Student: The target is a DUF86 domain-containing protein from Hyphomicrobiales: MMPREFRHAIDDMLAAIQGAERAVSGKTIDDYRADWILKHAIERAVEIISEASRALPADVTATQPQINWRAVRAIGNVLRHEYHSLSDPILWNVVIDEFPRLKTALQAIMEQFPER

The starting antibody Fv, each chain numbered sequentially, is: VH: QVQLQQSGPRLVRPSQTLSLTCAISGDSISTFGQAYSWIRQSPSRGLEWLGRTIYIYRFINDYAVSVKSRITVNPDTSRNQFTLQLNSVTPEDTALYYCARDSDDKTSDYLEYWGQGTLVTVSS VL: QSALTQPASVSGSPGQSITISCTGTSSDVGNYIAVTWYQQHPDKAPKVLLYYDNKRHSGVSSRFSGSKSGNTASLTISGLQAEDQADYHCSSEDYDDGIVFGGGTKLTVL

The two are predicted to dock like this:
């Protein structure tokens, strides 16, 4: 039986993903580039997701092999340690392209490992 | 099929820069999400991970706290290799140096492929 | 100084079982931190034996098994053989320090 403590980490990741998706809804990359608050919110969302992902058990992440979990764990270290390490186009594409895929994987994990 | 081939000098004087190269075959340094590391081994410290480079839309470096102020890891896509530079070395940096690549398994960070090692002596 | 504690040496006779411990903190070895075990023969690079605490790497004998309880991971070698004489290293990934290794354990087969 797998520990259920990781569910809090998944909740944090899902909240950050959904918040970021709402924040960029209906916007373009040009809107993103011009919005200092939005850029910082997205950077923080990526950091939260990356940090929380390190609390996920290896057995749990292995059920979703389509996600590059090494990349998820690593991207937050860069943002935390190296100022301006990722460009606006890269972070924008992470939100638009990768967050939906990660959200689906996290939801599948929550269904596979219910509280009871 | 993945092979890591090390090269570099075996003797370095104190206060100089230690520089080693790891050439990669059977994989690309720029494979998305693939990490390449430098590790060293000494009788007094055992195995020590020094740092890594990983390609996630660009090269991202992560360094051990103990050497962070002195280390640089440089990927080179044109030559499909990566280098270690360790500045201001002392005799305590004498060790057997390895390069390594993480496993193919995207969910794991274990070091699957290793170079043969290069013994570097730091002495006057 | 190593963040992961291993015994410096262990010994056993052929056919016996031995266990090597690797103790850290909840951030090094705890329930969510995958532990990797490496075998290293003299003059050779380490070779992965187990990952995710207890999964055998391809080609590794079923005589090697792993477990974890609290902040201690364990490698067990059953049916000890002469070629098992080697150094054994545990590793994990620490949140702030990256990959960390234990001090290593020298296994002698008597």
């Amino acid at each position: 039986m797998m520990p259920r403590e990781f569910r809090h980490a998944i909740d944090d990741m899902l909240a950050a993903i959904q918040g970021a998706e709402r924040a960029v809804s209906g916007k373009t990359i040009d809107d993103y580039r011009a919005d200092w608050i939005l850029k910082h919110a997205i950077e923080r969302a990526v950091e939260i997701i990356s940090e929380a992902s390190r609390a996920l058990p290896a057995d749990v992440t292995a059920t979703q092999p389509q996600i590059n979990w090494r990349a998820v764990r690593a991207i937050g270290n860069v943002l935390r340690h190296e100022y301006h390490s990722l460009s606006d186009p890269i972070l924008w594409n992470v939100v638009i392209d990768e967050f939906p895929r990660l959200k689906t994987a996290l939801q599948a994990i929550m269904e596979q490992f219910p509280e009871r | 099929q993945v092979q890591l081939q090390q090269s570099g000098p075996r003797l370095v004087r104190p206060s100089q820069t230690l520089s080693l190269t790891c050439a990669i075959s059977g994989d690309s340094i720029s494979t998305f999400g693939q990490a390449y590391s430098w590790i060293r081994q000494s009788p007094s410290r055992g195995l020590e991970w020094l740092g890594r480079t990983i390609y996630i839309y660009r090269f991202i470096n992560d360094y051990a706290v103990s050497v962070k102020s002195r280390i640089t890891v440089n990927p080179d896509t044109s030559r499909n290799q990566f280098t270690l530079q360790l500045n201001s070395v002392t005799p305590e940096d004498t060790a057997l140096y390895y390069c390594a690549r993480d496993s193919d398994d995207k969910t794991s960070d274990y070091l699957e492929y290793w170079g043969q090692g290069t013994l570097v002596t730091v002495s006057s | 100084q190593s963040a992961l504690t291993q015994p410096a040496s262990v010994s056993g006779s052929p056919g016996q079982s031995i266990t090597i411990s690797c103790t850290g903190t909840s951030s090094d070895v705890g329930n969510y931190i995958a532990v990797t075990w490496y075998q290293q023969h003299p003059d050779k690079a380490p070779k992965v034996l187990l990952y995710y605490d207890n999964k055998r790497h391809s080609g590794v004998s079923s005589r090697f098994s792993g477990s974890k309880s609290g902040n201690t991971a364990s490698l067990t070698i059953s049916g000890l053989q002469a070629e098992d004489q080697a150094d054994y290293h545990c590793s994990s990934e620490d949140y702030d320090d990256g990959i960390v290794f234990g001090g290593g354990t020298k296994l002698t087969v008597l």

Tutor: Every structure and binding outcome here is computed, not measured.

Student: Does the variant with heavy D105W and T107Y retain less affinity than the starting design?

Tutor: Yes, far less is predicted. Heavy Asp105 hydrogen-bonds through its backbone to target Arg70, while heavy Thr107 rests against target Ala62 and Trp69. Two aromatics may crowd this loop, but no reliable pose emerges.

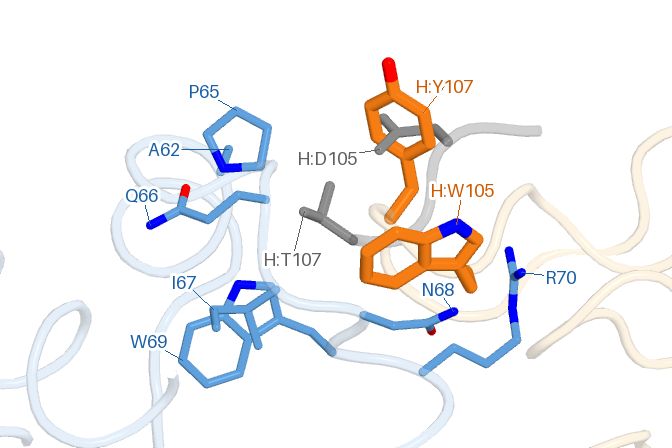
Heavy D105W and T107Y overlaid on the earlier pose near target Trp69 and Arg70, with old side chains gray, new ones orange and target residues blue. Here and below, any dashes link polar atoms that lie close in one sampled model; only those that persist from model to model count as bonds in the text.

Student: True or false: with heavy Q34W and K106M, binding falls below the incumbent's, the best so far.

Tutor: True, modelled binding falls steeply. Heavy Gln34 hydrogen-bonds to target Arg70, and heavy Lys106 touches target Asn68. Greasier replacements may suit these polar partners poorly, though their placement is uncertain.

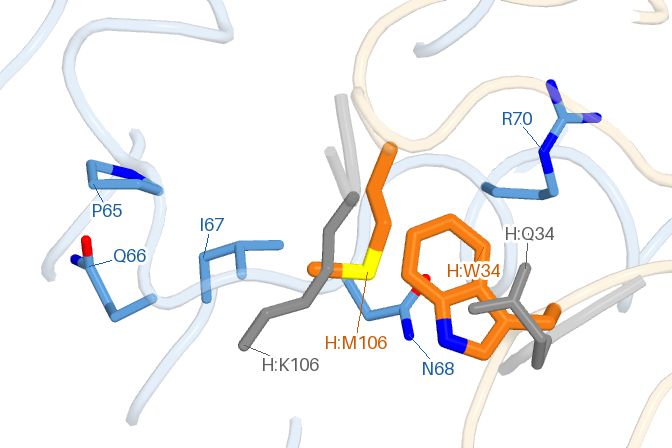
Heavy K106M and Q34W beside target Asn68 and Arg70.

Student: Would heavy Y57M and D109L leave the antibody binding any differently?

Tutor: Yes, much more weakly in the prediction, with no dependable pose. Leucine cannot form heavy Asp109's salt bridges to target Arg70 and Arg73, and methionine lacks the hydroxyl heavy Tyr57 offers target Glu98. Either loss could matter.

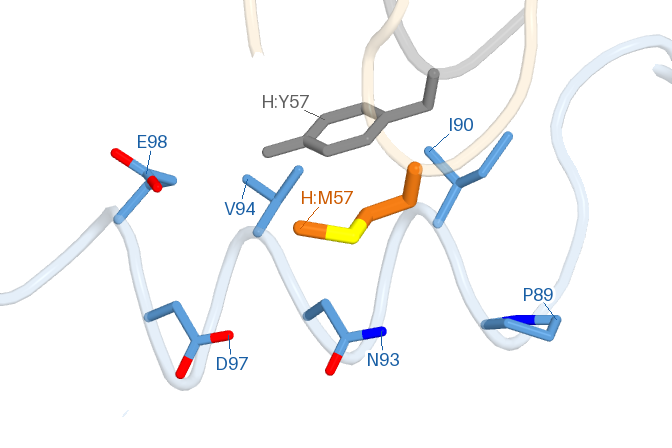
Heavy Y57M near target Ile90, Val94 and Glu98.

Student: Are heavy D109Y and light K55R likely to reinforce the interaction?

Tutor: No, they are expected to undermine it badly, and the docking is unclear. Light Lys55 only grazes target Asp59, and arginine keeps its charge, so losing heavy Asp109's carboxylate is the likelier cause.

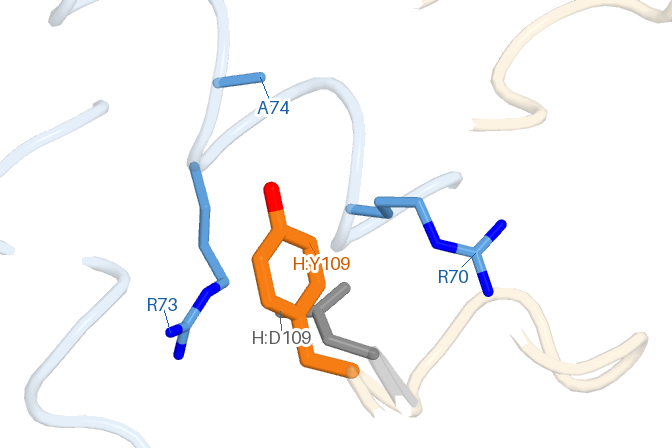
Heavy D109Y with target Arg70 and Arg73.

Student: Do heavy I60M and T107H bring about stronger binding?

Tutor: No, computed binding roughly matches the incumbent's. Heavy Met60 still meets target Val78. Heavy His107 keeps the packing against target Ala62 and Trp69, adding a backbone hydrogen bond to Arg73 without evident benefit. Neither mutation is kept.

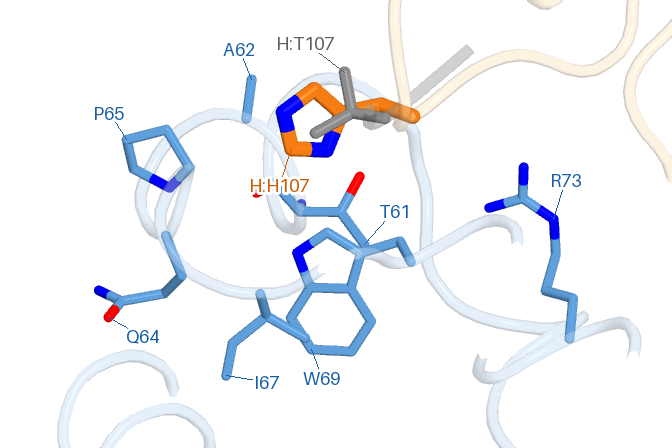
Heavy T107H among target Ala62, Trp69 and Arg73.

Student: How would heavy I56N and T107S, with light Y52F, change engagement?

Tutor: They sharply weaken predicted engagement, leaving no trustworthy pose. The original residues lean on target Ala71, Ala62 and Ala58, respectively. Making heavy Ile56 polar or removing heavy Thr107's methyl could spoil that nonpolar fit.

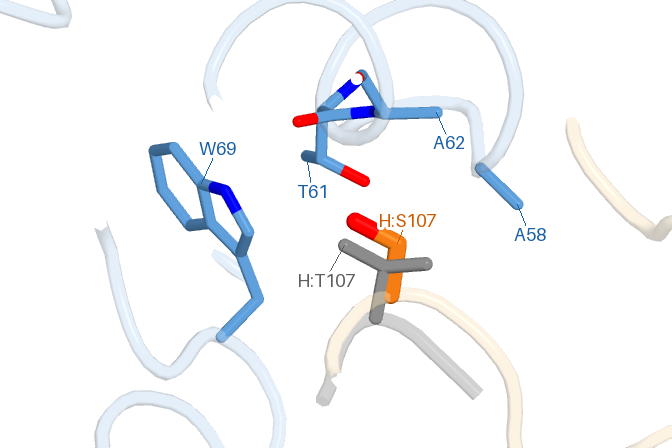
Heavy T107S near target Ala62 and Trp69.

Student: Does the variant with heavy T107M and light Y32I retain less affinity?

Tutor: Yes, less is predicted. Light Tyr32 hydrogen-bonds to target Glu5 and covers Pro57. Isoleucine lacks its hydroxyl, and heavy Met107 may fit awkwardly, but the new contacts are unresolved.

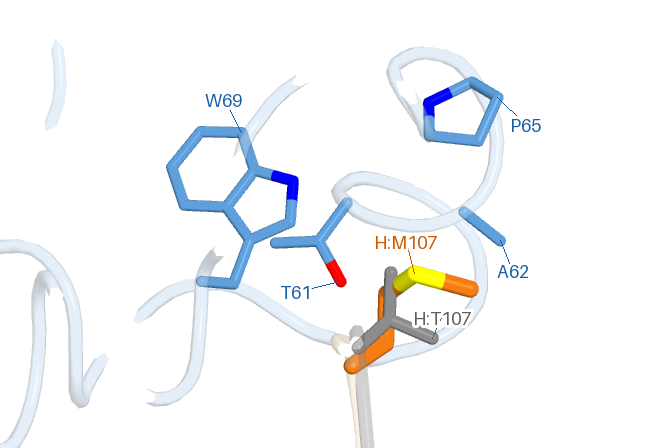
Heavy T107M beside target Thr61, Ala62 and Trp69.

Student: True or false: with heavy D102T and T107N, the antibody no longer binds as well as the incumbent.

Tutor: False; it is predicted to bind better and becomes the incumbent. Heavy Asn107 hydrogen-bonds to target Thr61 and Ala58's backbone, and through its own backbone to target Arg73. That plausibly outweighs losing heavy Asp102's salt bridge and a heavy Ser103 hydrogen bond, both to target Arg70, though neither mutation appears alone.

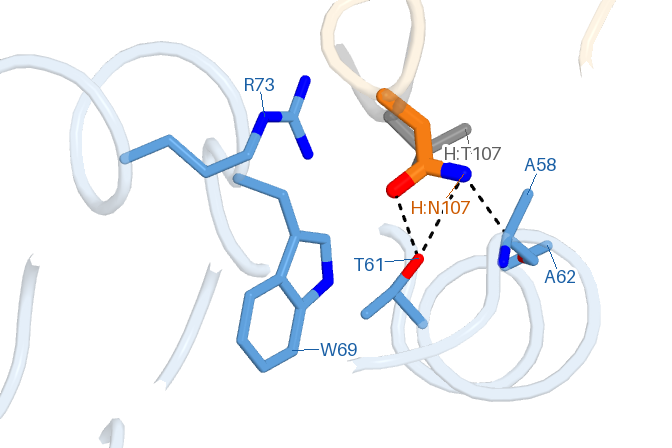
Heavy T107N with target Ala58, Thr61 and Arg73.

Student: Would heavy F32L, K106G and S108A make it bind any differently?

Tutor: Yes, more weakly, as modelled. Heavy Leu32 trades packing against target Ala71 for a backbone bond to Asn68. Heavy Gly106 and Ala108 keep their backbone bonds to target Arg70, but glycine loses the packing against target Asn68 and may loosen the loop: heavy Asn107 lets go of target Ala58 and Arg73.

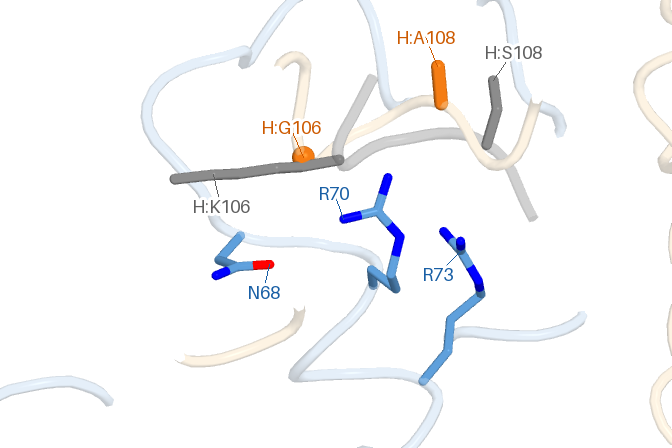
Heavy K106G and S108A near target Asn68, Arg70 and Arg73.

Student: Is heavy F32L with light Y52S likely to reinforce the interaction?

Tutor: No, it is predicted to stay about as is, so the incumbent stands. Heavy Leu32 makes the same trade, and light Ser52 largely withdraws from target Ala58. Heavy F32L thus seems an unlikely cause of the previous decline.

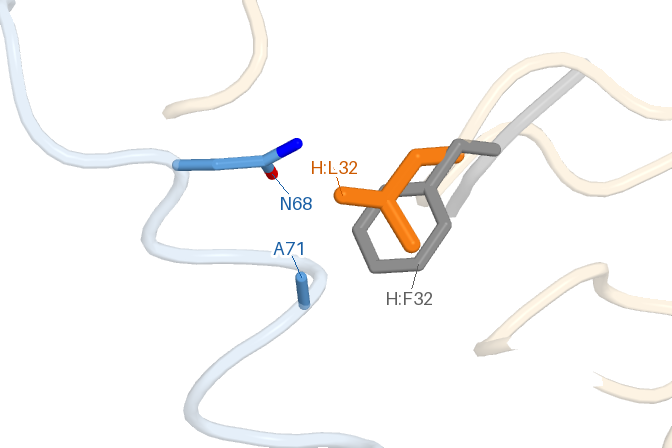
Heavy F32L beside target Asn68 and Ala71.

Student: Do heavy G33A, I56V and I60A bring about stronger binding?

Tutor: Yes, far stronger binding is predicted, and all three join the incumbent. Heavy Ala33 nestles against target Ala71 and restores a backbone bond to Arg70. Heavy Val56 keeps target Ala71 and Ile75, and heavy Ala60 keeps target Val78, while both shed other contacts. Heavy Asp62 regains a hydrogen bond to target Asn77. The trimmed side chains may let the surfaces settle together, but the credit cannot be divided.

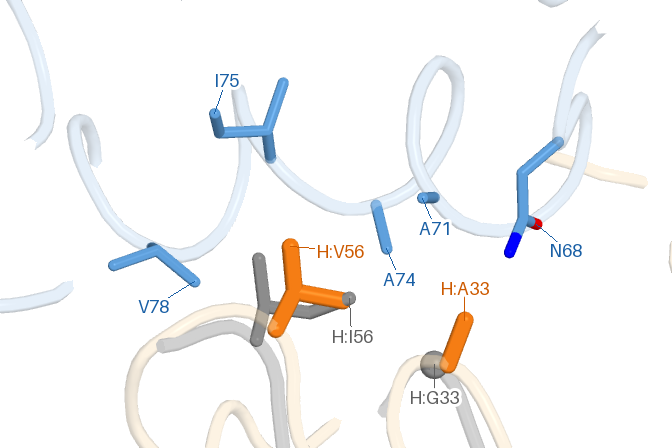
Heavy I56V and G33A near target Ala71 and Ile75.

Student: How would heavy T102D and S103T, with light Y95R, change engagement?

Tutor: They greatly weaken modelled engagement. Light Arg95 gains a salt bridge to target Glu51 but gives up tyrosine's packing against target Arg54 and Arg73. Heavy residues 103, 105 and 106 lose their backbone bonds to target Arg70, which may cost more than the bridge repays.

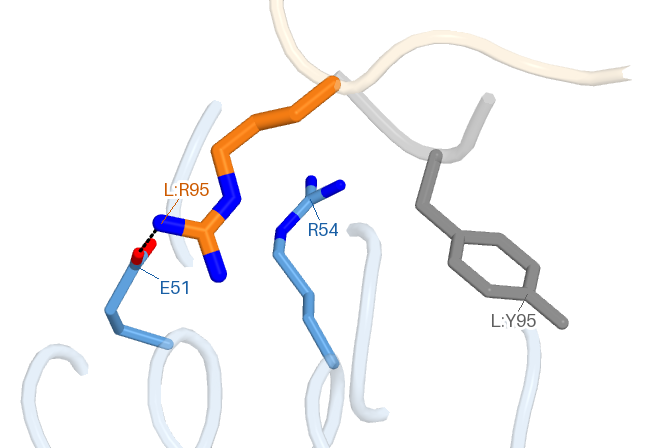
Light Y95R by target Glu51 and Arg54, with the old binder overlaid on the new pose.

Student: Does the variant with heavy Y57L, R58D and K106T retain less affinity?

Tutor: Yes, its computed affinity is lower. Heavy Tyr57 spans target Ile75, Leu86, Ile90 and Val94, whereas leucine reaches only Ile90. Heavy Asp58 merely brushes target Val78, Ser85 and Leu86, where arginine lies snugly. Heavy Thr106 preserves lysine's contacts, so the lost packing is the likelier explanation.

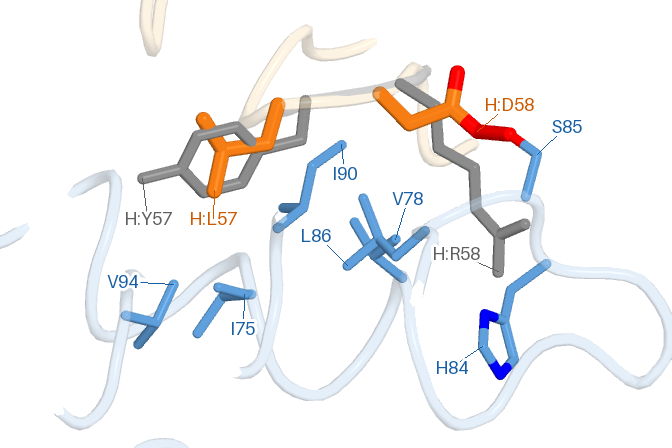
Heavy Y57L and R58D among target Val78, Leu86 and Ile90.

Student: True or false: heavy Y57N, D105N and D109I leave binding below the incumbent's.

Tutor: True, far below in the prediction, with no credible pose. Asparagine probably cannot cover heavy Tyr57's hydrophobic patch, and isoleucine cannot replace heavy Asp109's salt bridges.

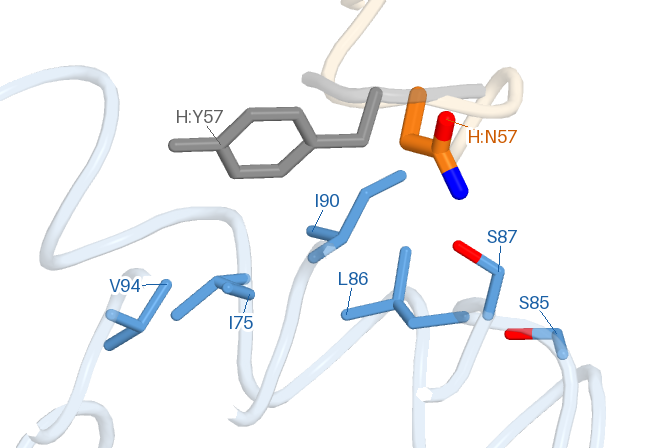
Heavy Y57N near target Ile75, Leu86, Ile90 and Val94.

Student: Would heavy S108A, with light A34G and D96S, alter binding?

Tutor: No, essentially no change is expected, and the incumbent stays. The light mutations remove only glancing contacts with target Ala58 and Arg54, and heavy Ala108 keeps its backbone bond to target Arg70. This leaves heavy K106G the main suspect in the earlier variant containing S108A.

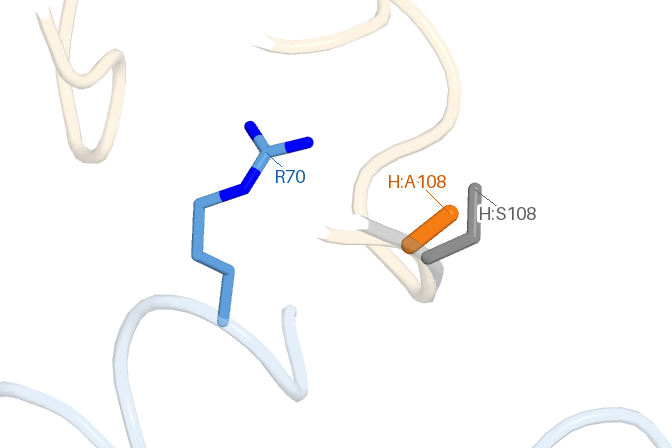
Heavy S108A beside target Arg70.

Student: Are heavy A33L and N61R likely to reinforce the interaction?

Tutor: No, they are predicted to undermine it severely. Leucine may overfill heavy Ala33's space against target Ala71, while heavy Arg61 adds bulk and charge where asparagine skims target Asn77. The pose is too uncertain to say which matters.

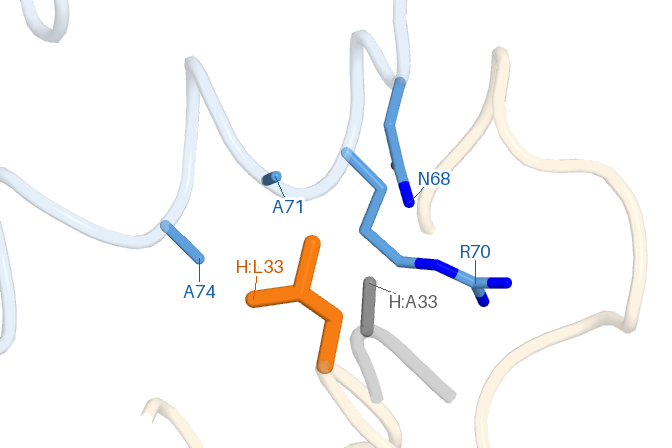
Heavy A33L near target Arg70 and Ala71.

Student: Which design comes out best?

Tutor: The one carrying heavy G33A, I56V, I60A, D102T and T107N, with a confidently modelled interface and far better predicted binding than the start: VH: QVQLQQSGPRLVRPSQTLSLTCAISGDSISTFAQAYSWIRQSPSRGLEWLGRTIYVYRFANDYAVSVKSRITVNPDTSRNQFTLQLNSVTPEDTALYYCARTSDDKNSDYLEYWGQGTLVTVSS VL: QSALTQPASVSGSPGQSITISCTGTSSDVGNYIAVTWYQQHPDKAPKVLLYYDNKRHSGVSSRFSGSKSGNTASLTISGLQAEDQADYHCSSEDYDDGIVFGGGTKLTVL

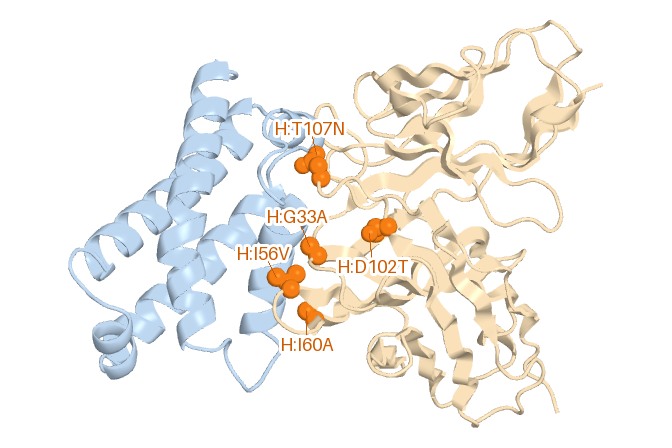
The final complex, target pale blue and binder pale orange, with side chains changed from the start as orange spheres.

Student: What does this target want from a binder?

Tutor: The predictions favor surrounding target Arg70 with backbone hydrogen bonds, largely from heavy CDR3, while heavy Asp109 pairs with target Arg70 and Arg73. They favor a broad aromatic at heavy 57 and a long side chain at heavy 58 over the hydrophobic patch, plus a compact hydrogen-bonding asparagine at heavy 107. Small nonpolar residues suit heavy 33, 56 and 60, and tyrosines suit light 32 and 95.

They disfavor removing the charge at heavy 109, bulky residues at heavy 33, 34 or 105, glycine at heavy 106 and arginine at light 95. Because the mutations come in groups, each single-position preference remains an inference.